# Fitting a minibinder to a DUF1905 domain-containing protein

The target, a DUF1905 domain-containing protein: MKKYKFKAKIQQAIVGEGGAYILFPYDVEEEFGTRGRVPVNVTFDGVPYKGSLVKYGQPQHMLGILKAIREQIGKGSGDTIDVVVWRDEEERKVEIPAAFKKLLKSEGLLAGFEKLSFTHRKEYVRWIEEAKKEETRQNRVAKAIAMLRKGVKTPR

The starting minibinder: GRELTPEQREALRDIFDAMEELAAAFEEIREDEDEEDSDERREALIERVQDFDVADYVEDFNDDELYDAAQAIASEFFPLFIAQL

The site on the target combines basic side chains (R35, R37, K55, R126), greasy surfaces (Y21, Y56, M62, L66) and a helix bearing T119 and E123. All structures and binding effects here are computed, not measured.

Each step alters the parent, the best design so far, and its substitutions carry forward only if predicted binding improves.

## Binder helices 2 and 4

Q: How does the I46A, R48Q, D51S variant stack up against the starting design?

A: Behind it in predicted binding. Serine 51 gives up aspartate's salt bridges to target R37 and R92, and alanine 46 hardly reaches target L66. These losses may outweigh any relief from removing a positive charge near target R126.

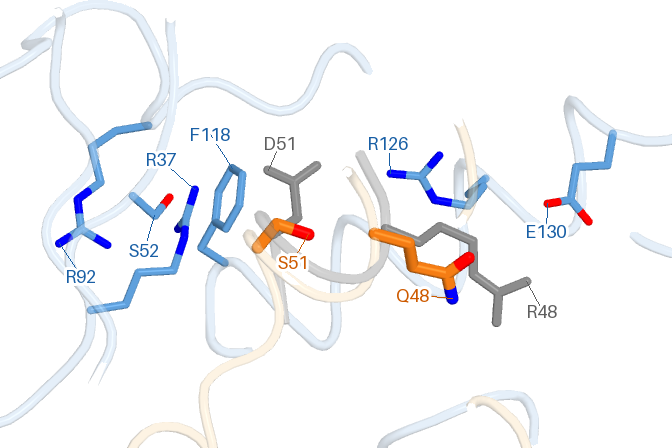
D51S and R48Q near target R37, R92 and R126, with old side chains gray, new ones orange and target residues blue. In every panel, a dashed line is a polar contact in that particular model; the text follows the consensus of the predictions, so the two can differ.

Q: What's the binding verdict on D51G, S75G and F78L?

A: Unfavorable: weaker predicted binding. Position 51 again loses its salt bridges, and glycine 75 only grazes target Y56. Leucine 78 adds contact with target Q58 and M62, apparently without compensating.

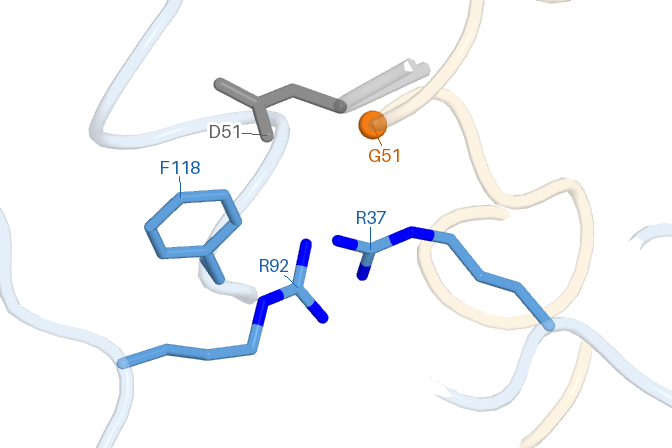
D51G beside target R37, R92 and F118.

Q: With R48H, D53E, I82L and A83I, is binding tighter, looser or the same?

A: About the same, as modelled. The longer glutamate 53 forms a salt bridge with target R37, isoleucine 83 reaches target V15, and leucine 82 trades target M62 for A13. New contacts need not bring a net gain.

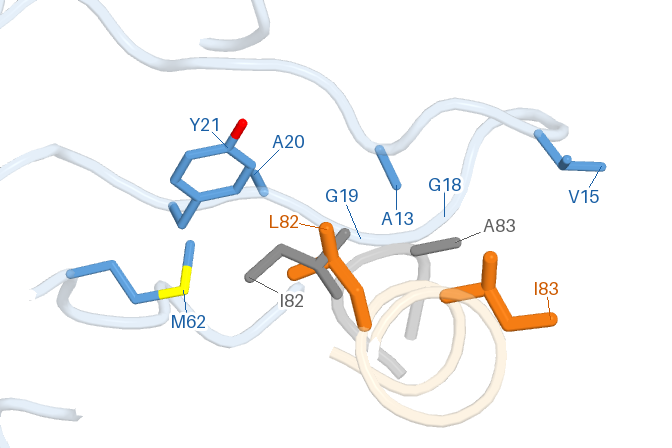
I82L and A83I near target A13, V15, Y21 and M62.

Q: Is binding enhanced by D53H, A74L and P79V?

A: No, it is predicted to diminish. Histidine 53 hydrogen-bonds to the backbone of target R37, but removes a negative charge beside that arginine. Valine 79 nearly loses target V15, and binder Y57 loses its hydrogen bond to target E123. Any of these could contribute.

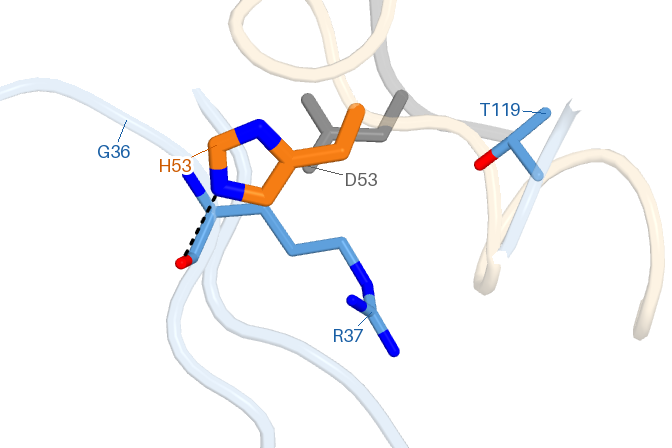
D53H beside target G36, R37 and T119.

Q: Weaker or stronger: the binder with E33P, F52M and Q71E?

A: Stronger by prediction, so this becomes the parent. Glutamine 71 bonded to the backbone of target K55; glutamate pairs with that lysine's charge and bonds to the backbone of target G57. Methionine 52 meets target T119, while proline 33 makes no lasting contact. Binder E10 and D14 also gain salt bridges to target R156. Better charge matching is a plausible cause, though no substitution is tested alone.

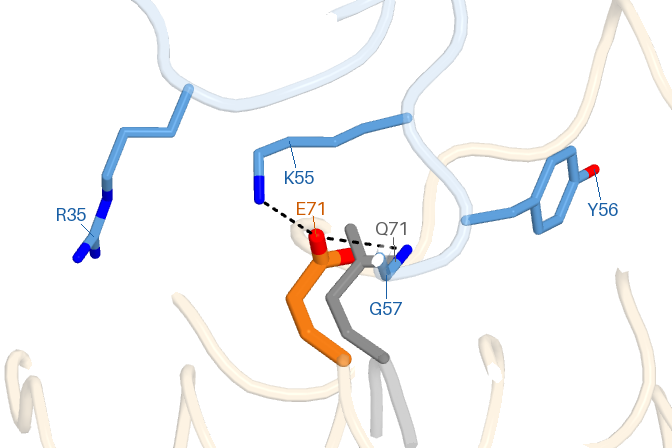
Q71E near target K55, Y56 and G57.

## Binder helix 1 and the central contacts

Q: How does the A18F, F26L, Q50F, D60E variant compare with the parent?

A: It falls behind in computed binding. Phenylalanine 50 exchanges hydrogen bonds to target Y49 and S52 for contact with target V54 and G64, and phenylalanine 18 meets target E123. The binder shifts and loses hydrogen bonds to target R35 and R37, which may cost more than the packing repays.

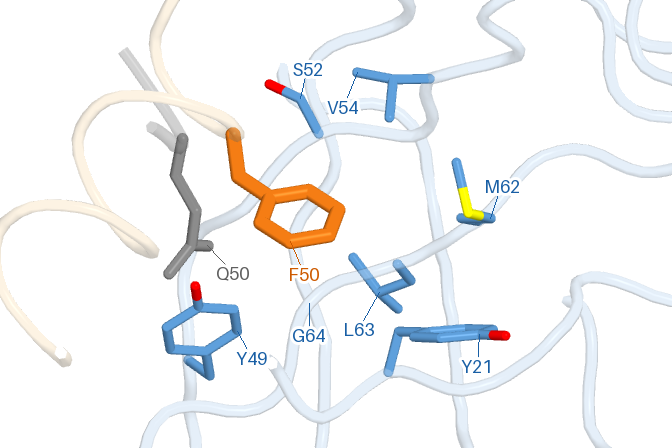
Q50F among target Y49, S52, V54 and G64.

Q: What's the verdict on D14N, E71R and I82L?

A: Unfavorable: much weaker predicted binding. Arginine 71 puts a positive charge beside target K55, replacing attraction with likely repulsion, and neutral asparagine 14 loses the salt bridge to target R156. Leucine 82 keeps isoleucine's partners, so the charges are the likelier cause.

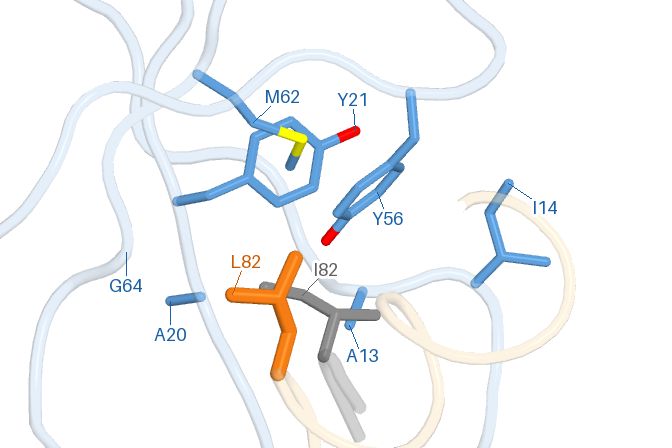
I82L beside target A13, Y21 and M62.

Q: Tighter, looser or the same with D53N, Y57S, Y67W and A74Y?

A: Far looser by prediction, with no reliable placement on the target. In the parent, D53 bonds to target R37 and T119, Y57 rests against target T119 and H120, Y67 holds target R35, and A74 abuts target Y56. Shrinking one aromatic side chain while adding bulk elsewhere may spoil that fit.

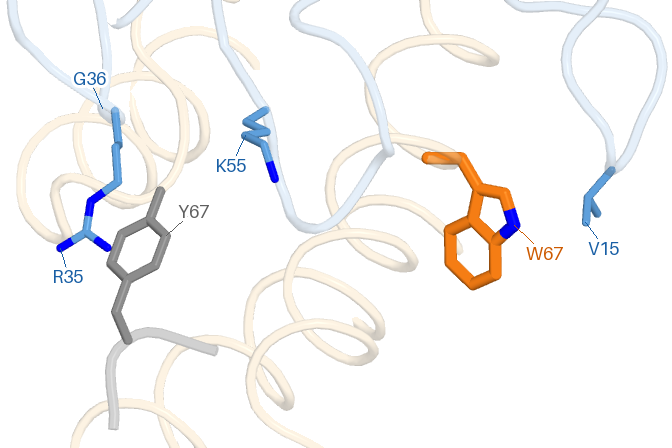
Y67W, laid onto the parent's pose, near target R35, G36 and K55.

Q: Do A18F, Q50F, D51G and F78L enhance binding?

A: Yes, in the model, and this becomes the parent. Phenylalanine 50 lies against target V54 and Y56 while its backbone bonds to target R37 and S52. Glycine 51 keeps the backbone bond to target R37, phenylalanine 18 reaches target E123, and leucine 78 stays on target Y56. All four appeared earlier in losing combinations, so context matters. Perhaps flexible glycine lets the neighboring ring settle without disturbing the backbone bonds.

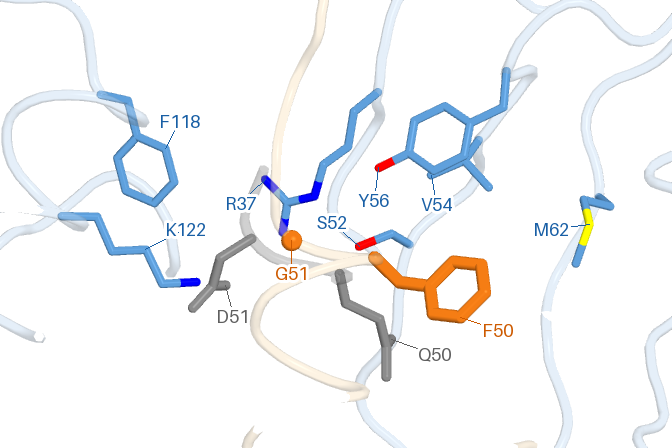
Q50F and D51G near target R37, S52, V54 and Y56.

Q: Weaker or stronger with D14K, D53T and Y57Q?

A: Much weaker, as computed. Lysine 14 loses target T154 and R156, threonine 53 lacks aspartate's hydrogen bonds to target R37 and T119, and glutamine 57 scarcely reaches target T119 and H120. The damage is probably shared.

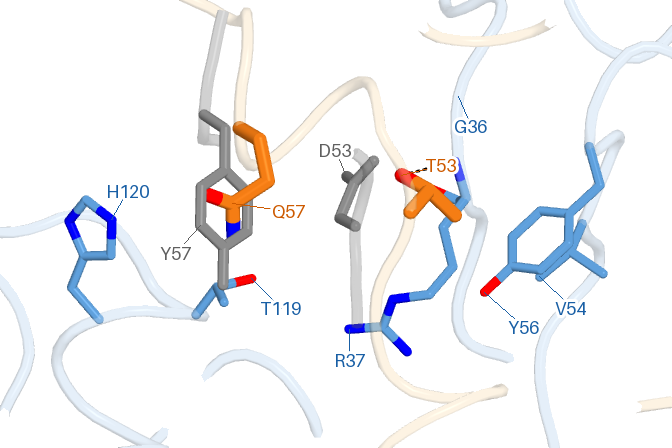
D53T and Y57Q near target R37, T119 and H120.

## The target's loops and the T119 helix

Q: How does the I46V, R48Q, L85Q variant stack up?

A: Far behind the parent in predicted binding, and its position is too uncertain to read contacts. The parent's I46 and L85 touch target L66 and G64 respectively, and its R48 pairs with target E123. Less greasy surface and a missing charge could both matter.

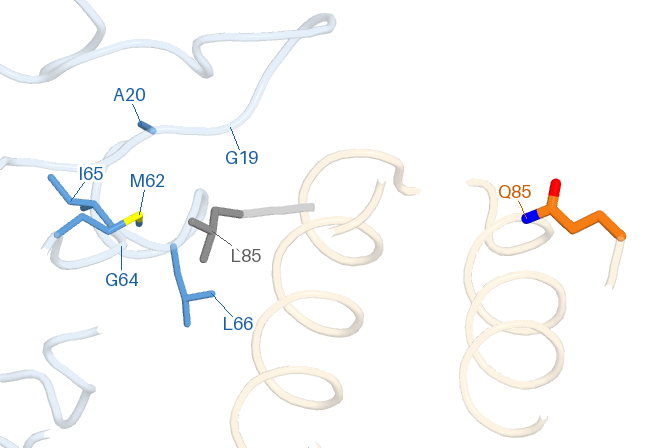
L85Q, overlaid on the parent's pose, near target G64, I65 and L66.

Q: What's the binding verdict on E10S, D64N and E71K?

A: Strongly unfavorable by prediction, with no dependable bound arrangement. The parent's E10 and D64 pair with target R156 and R35 respectively, and its E71 bonds to the backbone of target G57. Removing these acids and adding lysine probably suits this basic surface poorly.

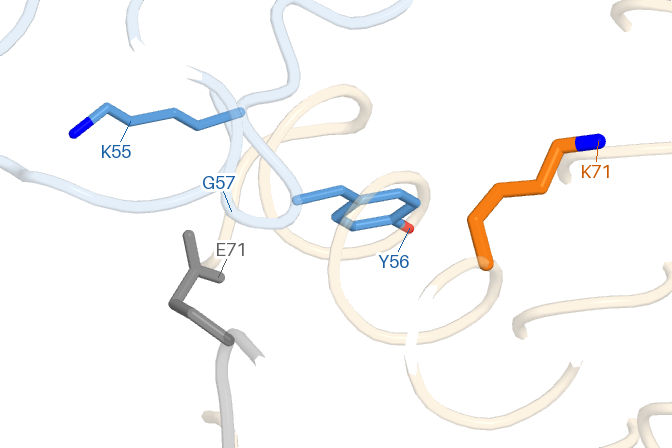
E71K, placed in the parent's pose, beside target K55, Y56 and G57.

Q: Tighter, looser or the same with E43L, V49G and G51D?

A: Far looser in the model, which cannot place the binder with confidence. The parent's E43 has no stable partner, but its V49 and G51 make backbone bonds to target Y56 and R37 respectively. Added flexibility at 49 and a restored side chain at 51 may unsettle this stretch.

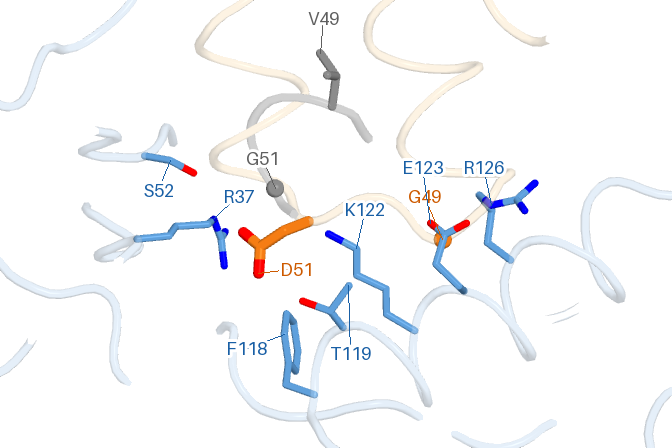
G51D and V49G, laid onto the parent's pose, near target R37, S52 and F118.

Q: Is binding enhanced by V54I, D56I, Y57M and L85V?

A: No, predicted binding drops sharply, and no trustworthy complex emerges. The parent's D56 hydrogen-bonds to target T119, with its Y57 packed alongside. Isoleucine's side chain cannot make such bonds, one possible cause among these substitutions.

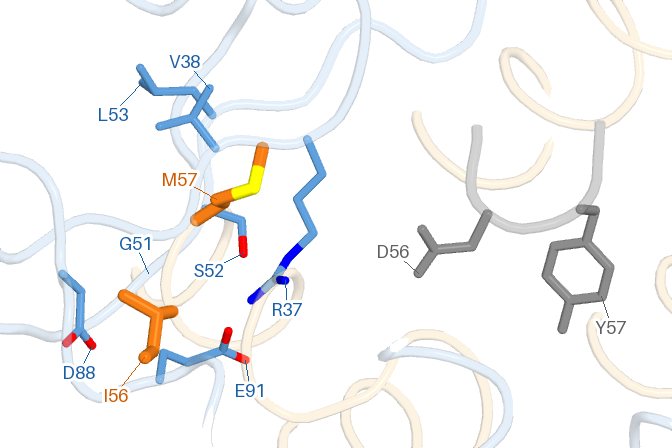
D56I and Y57M, overlaid on the parent's pose, with target R37, V38, S52 and D88.

Q: Weaker or stronger: the binder with E47N, E71K, A74G and S75H?

A: Much weaker by prediction, with its placement unresolved. The parent's E71, A74 and S75 line the target loop from Y56 to Q58. Reversing a charge, removing a methyl group and adding a bulky ring may together disrupt that fit.

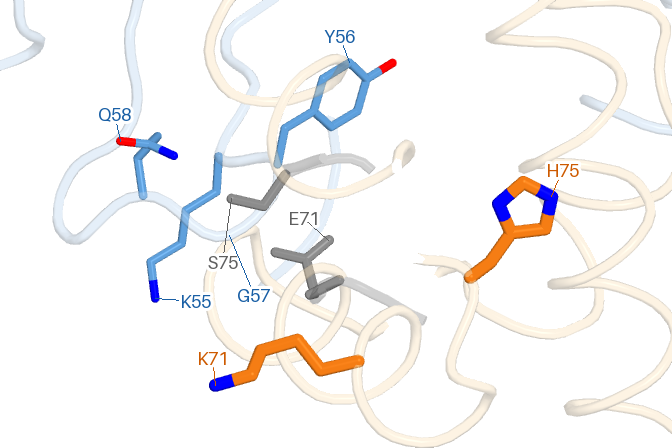
E71K and S75H, placed in the parent's pose, along target K55 to Q58.

Q: How does the R9E, E43L, S75G variant compare with the parent?

A: Ahead in predicted binding, so it becomes the parent. Leucine 43 adds a hydrophobic contact with target L66. Glycine 75 trades serine's hydrogen bond to target Q58 for a backbone-to-backbone bond with target Y56, perhaps by allowing a closer approach. Position 9 has no lasting contact before or after.

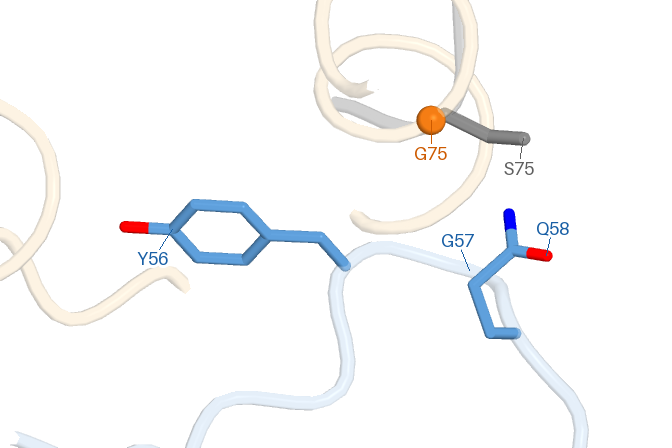
S75G beside target Y56, G57 and Q58.

Q: What's the verdict on E10S, R48F and E71W?

A: Unfavorable: far weaker computed binding. Serine 10 and phenylalanine 48 forfeit salt bridges to target R156 and E123 respectively. The binder shifts, and tryptophan 71 lies against target R37 instead of bonding to target Y56 and G57. Aromatic bulk seems a poor replacement for these polar links.

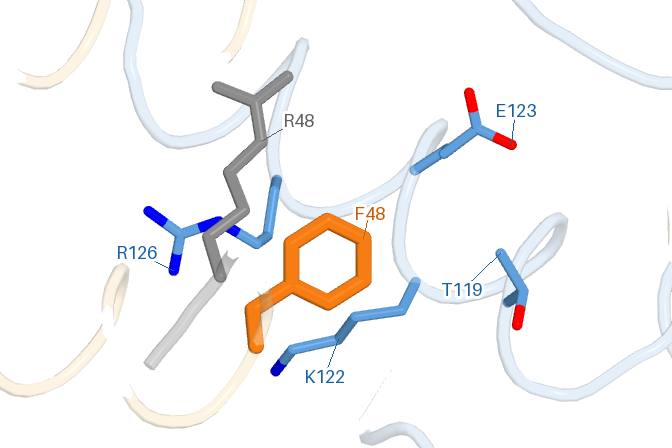
R48F near target K122, E123 and R126.

Q: Tighter, looser or the same with G51E, V54W and D56Q?

A: Looser, as modelled. Glutamate 51 pairs with target R126, tryptophan 54 adds contact with target R35 and G36, and glutamine 56 keeps the bonds to target T119. These local contacts do not explain the decline. Losses elsewhere might: binder L43, M52 and D64 lose their respective links to target L66, Y56 and R35.

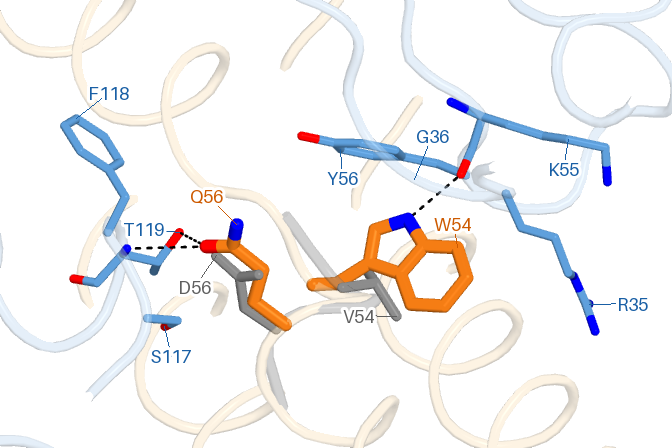
D56Q and V54W near target R35, G36, Y56 and T119.

## The whole interface

The best design comes from the R9E, E43L, S75G step and also carries A18F, E33P, Q50F, D51G, F52M, Q71E and F78L. It is predicted to bind far better than the start, with a confidently modelled interface.

Its sequence: GRELTPEQEEALRDIFDFMEELAAAFEEIREDPDEEDSDERRLALIERVFGMDVADYVEDFNDDELYDAAEAIAGEFLPLFIAQL

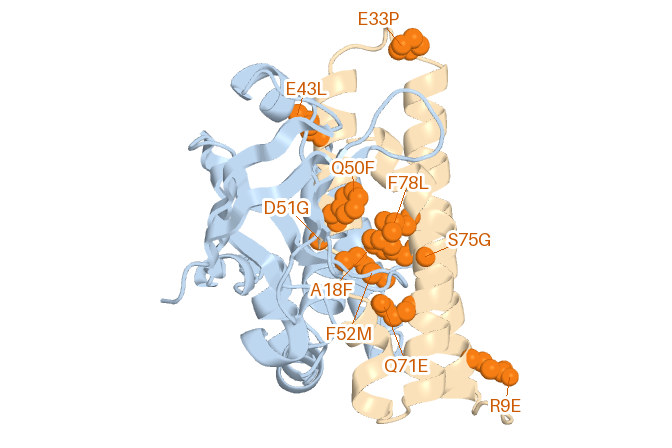
The final complex, with the target pale blue, the binder pale orange and side chains that differ from the start as orange spheres.

Because substitutions come in groups, the preferences at single positions are inferences. The predictions favor acids at binder positions 10 and 14, facing target R156, and at 64, facing target R35. They also favor glutamate at 71, whose side chain bonds to the backbone of target Y56 and G57.

At the center, they favor phenylalanine at binder position 50 together with glycine at 51, within a stretch whose backbone bonds to target R37, S52 and Y56. Binder D53, D56 and Y57 supply hydrogen bonds and a flat ring around target T119. Small side chains at binder positions 74 and 75 suit target Y56, while aliphatic ones at 43, 46, 78 and 82 cover target L66, M62 and Y21.

The predictions argue against a basic or bulky aromatic residue at binder position 71, stripping the acids that face target R35 and R156, replacing the ring at 57, or trimming the hydrophobic side chains at 46 and 85. They tend to favor added packing when the existing backbone bonds survive.